Mutating a minibinder against a bacterial GIY-YIG domain protein

The starting design, a 63-residue minibinder built from a helix and strands, had no reliably defined position on its target, a bacterial GIY-YIG domain-containing protein. All structures and binding effects described here were computed, not observed.

Target sequence: MNEAILYILYSPLHKAIKIGISDISGRRFASHRTKGWILIKYWHFFERDKARQVESIVLNTLRQRHGHFLDKADMPQNGYTETFDASKITRRALIRMVNKAIKES

Starting binder: MEDEYTKEFPADTSFEEIIKFAKEAAKRLRASGESSSIPVVEVDVDTSGDPGGRYGVTIRIIQ

A model of the two together, with the target as the first chain:
Amino acid sequence: MNEAILYILYSPLHKAIKIGISDISGRRFASHRTKGWILIKYWHFFERDKARQVESIVLNTLRQRHGHFLDKADMPQNGYTETFDASKITRRALIRMVNKAIKES
Amino acid sequence: MEDEYTKEFPADTSFEEIIKFAKEAAKRLRASGESSSIPVVEVDVDTSGDPGGRYGVTIRIIQ
């Protein structure tokens, strides 16, 4: 299956927002939920390479403006380098970035 | 053109079931309109999680 899901999560504990890619099994959402991450929105891509391209565009923009937010000590699970300070980037702004990247790809 | 389809799900609906709905909705929306070469399905999810709450799922095909 060449499908993928691009997702946005929020952590009230860390005041952090993250972006990531998963397969369509949904098991990663259950794992993140047990660590307190709330699913905000996702996109279903029929082509994994497009999802990776979109994620790369958004991550490059975010890292240039903000750097990553959580360290490994804060988030020992995978994905801490794709986290950003939720007080500095809103869910709506991140959603807008993703949608723009989809249209430009 | 109709590029949006909405359904509400119980809060305990599995992710797999939501994906199944999204795929079927995307198939229907592509059949009814001018489809671009690479569709993307956008899903808005409210996961506030209250018992008896609703999952709001809005499906859009982004061209």

The first variant, with tyrosine in place of Phe15 in the helix and phenylalanine in place of Ile62 in a loop, held steady in predicted affinity. The binder's position remained uncertain, so no contacts could be read.

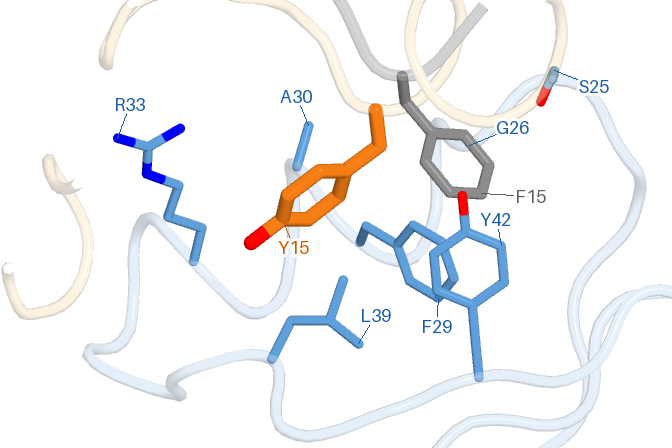
Tyrosine in place of Phe15 near target Phe29, Arg33 and Leu39, with old side chain gray, new orange and target residues blue. Throughout, dashed lines are the polar contacts of just the one model drawn; some don't hold up in repeat predictions, and the text doesn't count them.

With lysine in place of loop residue Pro39 and isoleucine in place of Val40 on the second strand, the modelled interaction was essentially unaffected. Again no dependable pose emerged.

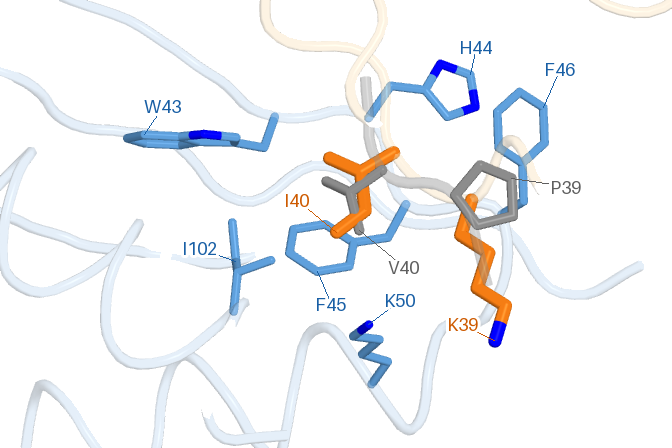
Lysine in place of Pro39 and isoleucine in place of Val40, with target Trp43, Phe45 and Phe46.

Isoleucine in place of Val45, further along that strand, had no clear effect on predicted binding. The placement stayed unresolved.

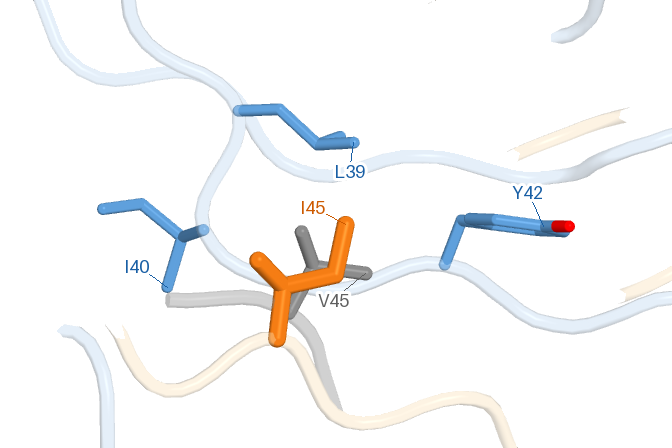
Isoleucine in place of Val45, with target Leu39, Ile40 and Tyr42.

Alanine in place of Lys23, in the helix, came out ahead in the prediction and became the working design. The binder now had a defined pose, with Ala23 just grazing target His44. Since alanine contributed so little contact, the likely benefit was removing a long, charged side chain from a tight spot.

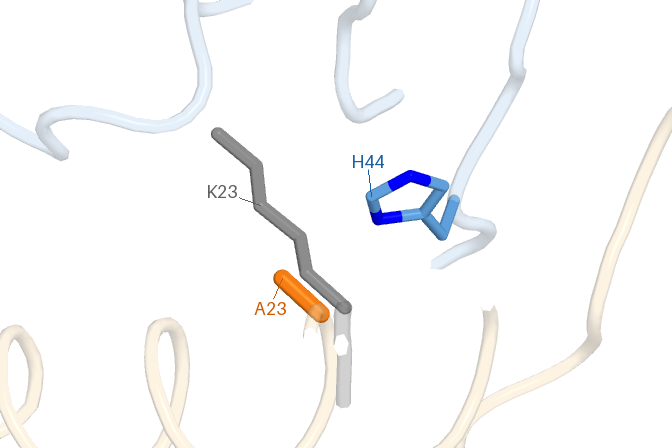
Alanine in place of Lys23 beside target His44, with the old binder laid onto the new pose.

Serine in place of Glu16 and valine in place of Ile19, both in the helix, came out even in predicted affinity and were not kept. Serine brushed target Ser25 and Gly26 as glutamate had, losing only a glancing contact with Ala30. Valine still reached the same hydrophobic patch of target Ile5, Ile24, Phe29 and Tyr42.

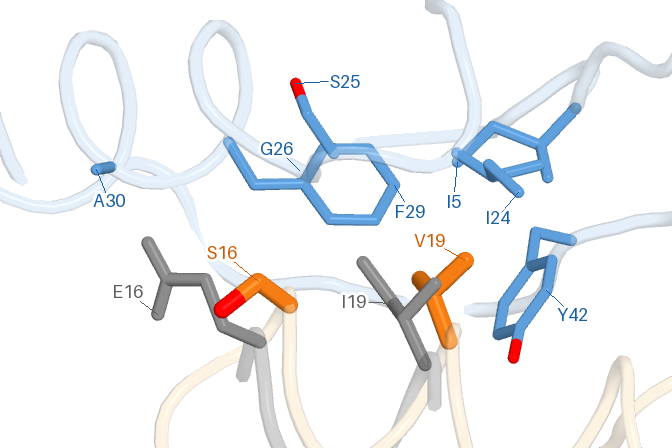
Serine in place of Glu16 and valine in place of Ile19, with target Ile24, Gly26, Phe29 and Tyr42.

Asparagine in place of Asp44 and glutamine in place of Tyr55, on the second and third strands, left computed affinity about where it was, and neither was retained. The salt bridge from position 44 to target Lys41 became a hydrogen bond, and position 55 lost its light touch on target Arg33. Binder Arg60 was no longer close to the like-charged Lys41, which may have offset these losses.

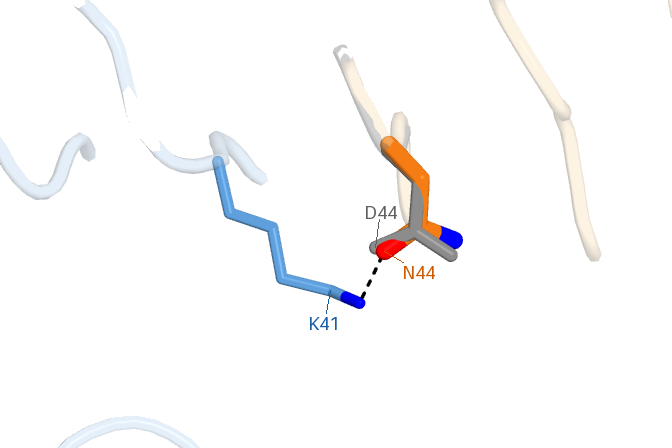
Asparagine in place of Asp44, with target Lys41.

Next came tyrosine in place of Phe15, glutamine in place of Ser32, and isoleucine in place of both Val40 and Val45. The predicted interaction benefited, and all four were carried forward. Tyr15 kept the ring's packing against target Phe29, Arg33 and Leu39 and added a hydrogen bond to the Leu39 backbone, a natural job for its hydroxyl. Ile40 occupied valine's site among target Trp43, Phe45 and Ile102. Ile45 stayed on target Leu39, gave up Tyr42 and gained a backbone hydrogen bond with target Ile40. Gln32, in the helix, made no lasting contact. No single mutation could be credited, although three had appeared earlier without effect, when the binder lacked a settled pose.

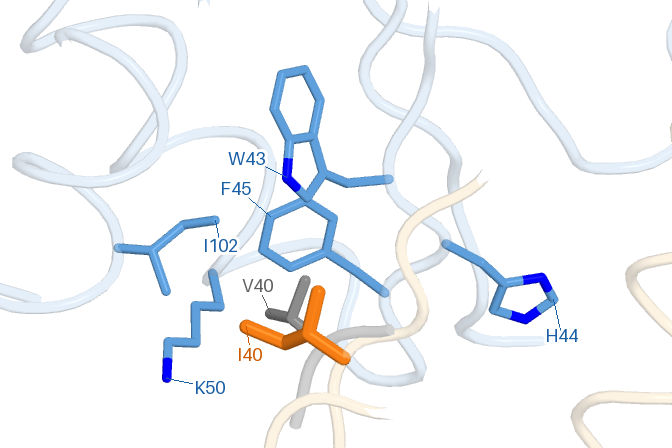
Isoleucine in place of Val40, with target Trp43, Phe45 and Ile102.

Introducing tryptophan in place of Phe21 in the helix and glycine in place of Ser36 in a loop improved predicted binding, and both joined the working design. Neither position touched the target consistently, before or after, and a salt bridge from binder Lys27 to target Glu3 disappeared. The contacts did not explain the gain; an effect on the binder's own fold was one possibility.

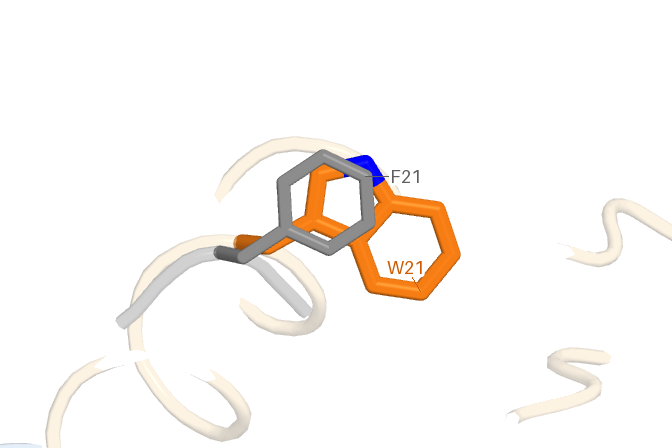
Tryptophan in place of Phe21, with no target residue close enough to draw.

Lysine in place of Pro39 with phenylalanine in place of Ile62 was predicted to come out far ahead, and this became the working design. Proline had rested against target Phe46 but has no amide hydrogen to donate. Lysine formed a backbone hydrogen bond with Phe46 and a salt bridge with target Glu47. Ile62 had only skimmed target Trp43 and Asn99, whereas the broader phenylalanine lay against Asn99, Ile102 and Lys103 on a target helix. Either could have driven the gain. Both had appeared in the early, unplaced variants, so their value seemingly depended on the rest of the interface.

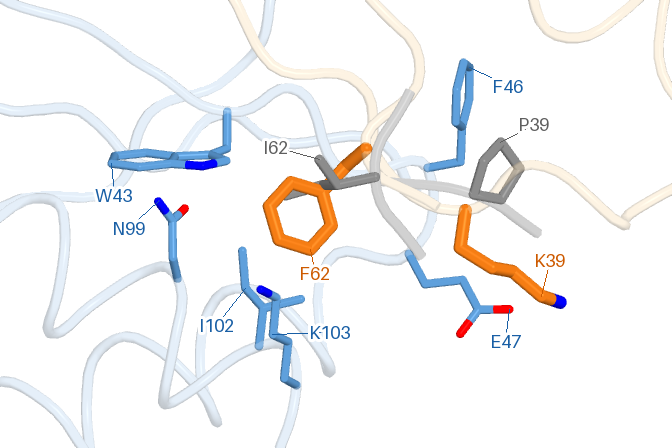
Lysine in place of Pro39 and phenylalanine in place of Ile62, with target Phe46, Glu47, Asn99, Ile102 and Lys103.

With methionine in place of Tyr15 and alanine in place of Ile40, predicted affinity fell far behind, and the variant was dropped. Methionine held only target Arg33, losing Phe29, Ile38, Leu39 and the hydrogen bond. Alanine reached target Phe45 but no longer Trp43 or Ile102. The backbone bond from binder Lys39 also went. Stripping two hydrophobic anchors at once probably loosened the whole interface.

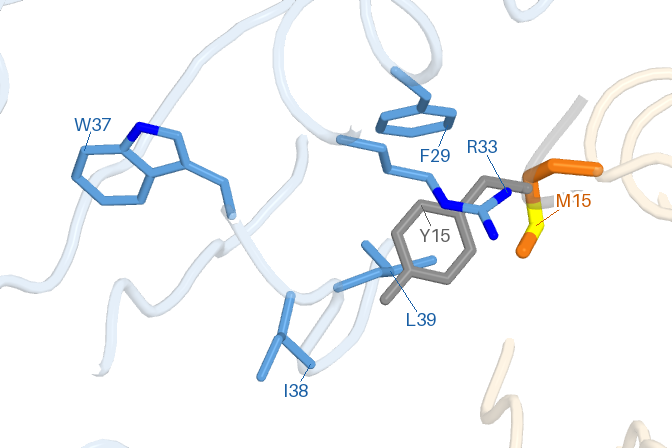
Methionine in place of Tyr15, with target Phe29, Arg33, Ile38 and Leu39.

Valine in place of both Ile19 and Ile40, glutamate in place of Arg54 and alanine in place of Phe62 together lowered computed affinity, and were set aside. The valines kept their predecessors' partners, and loop position 54 stayed clear of the target. Ala62, however, lost the packing on the target helix and merely grazed Trp43 and Lys103. That made it the likeliest cause, though it was not tested alone.

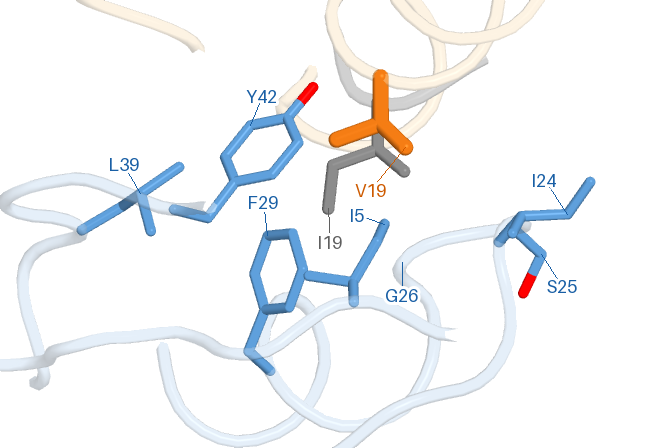
Valine in place of Ile19, with target Ile5, Ile24, Phe29 and Tyr42.

Another variant combined aspartate in place of Glu16, arginine in place of Lys39, aspartate in place of Glu42 and glutamate in place of Asp44. The modelled interaction suffered badly, and the working design stood. Arg39 and Asp42 preserved the existing contacts, but the longer Glu44 lost the salt bridge to target Lys41, and both positions 16 and 19 eased away from target Gly26. Every charge was conserved, so side-chain reach seemed to matter. Still, having been tolerated as asparagine, position 44's lost salt bridge was hardly a full explanation.

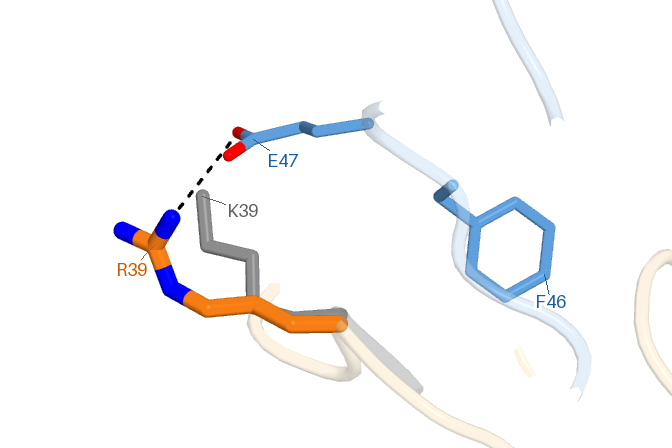
Arginine in place of Lys39, with target Phe46 and Glu47.

Glutamate in place of Asp46, on the second strand, made no real difference to predicted binding and was not adopted. Neither side chain engaged the target steadily.

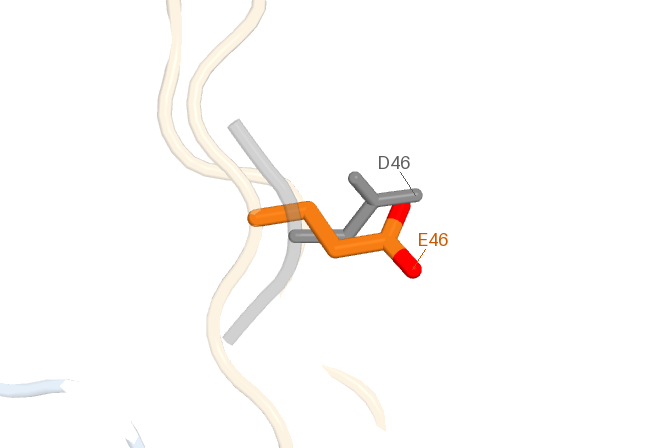
Glutamate in place of Asp46, with no target residue close enough to draw.

Tyrosine in place of Lys27 in the helix, with arginine in place of Asp50 in a loop, finished level in the prediction, leaving the working design unchanged. Where lysine had only brushed target Glu3 and Phe46, tyrosine lay against both and hydrogen-bonded to Glu3. Position 50 stayed out of contact, and binder Ile19 lost its packing on target Gly26. The added contacts brought no net gain.

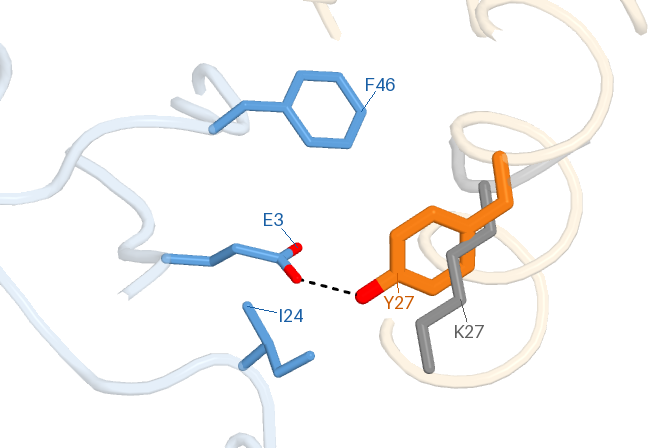
Tyrosine in place of Lys27, with target Glu3, Ile24 and Phe46.

Histidine in place of Ala23, phenylalanine in place of Val43, and tyrosine in place of both Lys27 and Asp44 sharply reduced predicted affinity, and were discarded. The pose became indeterminate. Ala23 had sat just against target Ile24 and His44, Val43 had paired with and packed on target Tyr42, and Asp44 had bridged to Lys41. Since Tyr27 had been tolerated before, crowding by the other new rings was a reasonable suspicion.

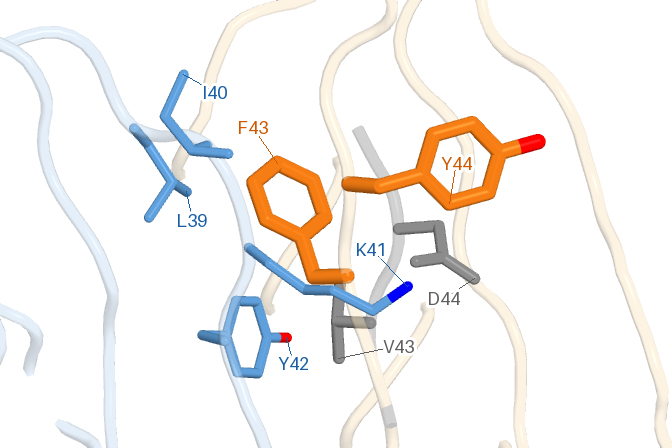
Phenylalanine in place of Val43 and tyrosine in place of Asp44, with target Lys41 and Tyr42.

Aspartate in place of Ala26, in the helix, greatly weakened the modelled interaction and was not kept. Alanine's methyl group had packed against target His44; with aspartate, the binder could no longer be placed reliably. A larger, charged group probably could not fit there without giving up its water.

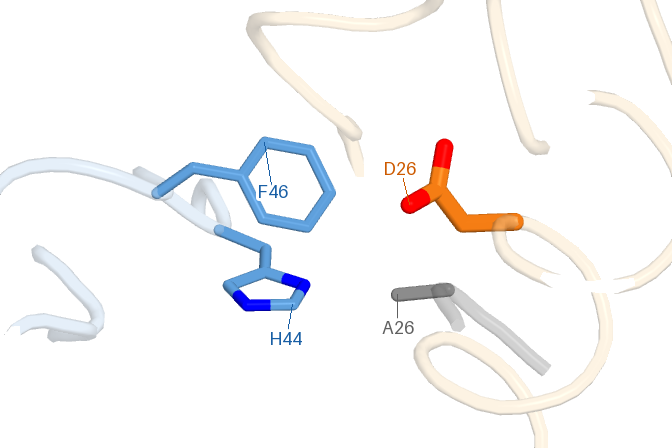
Aspartate in place of Ala26, with target His44 and Phe46.

The best design overall was the one completed by Lys39 and Phe62, which also carried Tyr15, Trp21, Ala23, Gln32, Gly36, Ile40 and Ile45. Its predicted binding far surpassed that of the starting design, with a well-defined interface.

Final binder: MEDEYTKEFPADTSYEEIIKWAAEAAKRLRAQGESGSIKIVEVDIDTSGDPGGRYGVTIRIFQ

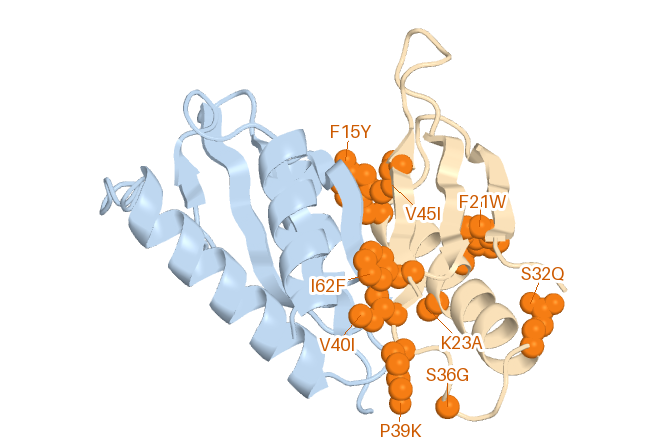
The final complex, with target pale blue, binder pale orange and side chains differing from the start as orange spheres.

The predictions favored a binder that pairs along the target's strand edge, with backbone hydrogen bonds from binder Val43, Val41 and Lys39 to target Tyr42, His44 and Phe46. Around that pairing they favored tyrosine at binder position 15 against target Phe29 and Leu39, branched hydrophobic side chains at 19, 40 and 45, and phenylalanine at 62 against the target helix bearing Ile102. The preferred charges were lysine at 39 facing target Glu47, and Glu42 and Asp44 facing target Lys41, although asparagine was tolerated at 44. Positions 23 and 26, beside target His44, did best as alanine. The predictions argued against charge at those two positions and, less certainly because the mutations came in groups, against proline at 39, rings at 23, 43 and 44, altered lengths among the charged contacts, and loss of the rings at 15 and 62 or of the branched side chain at 40.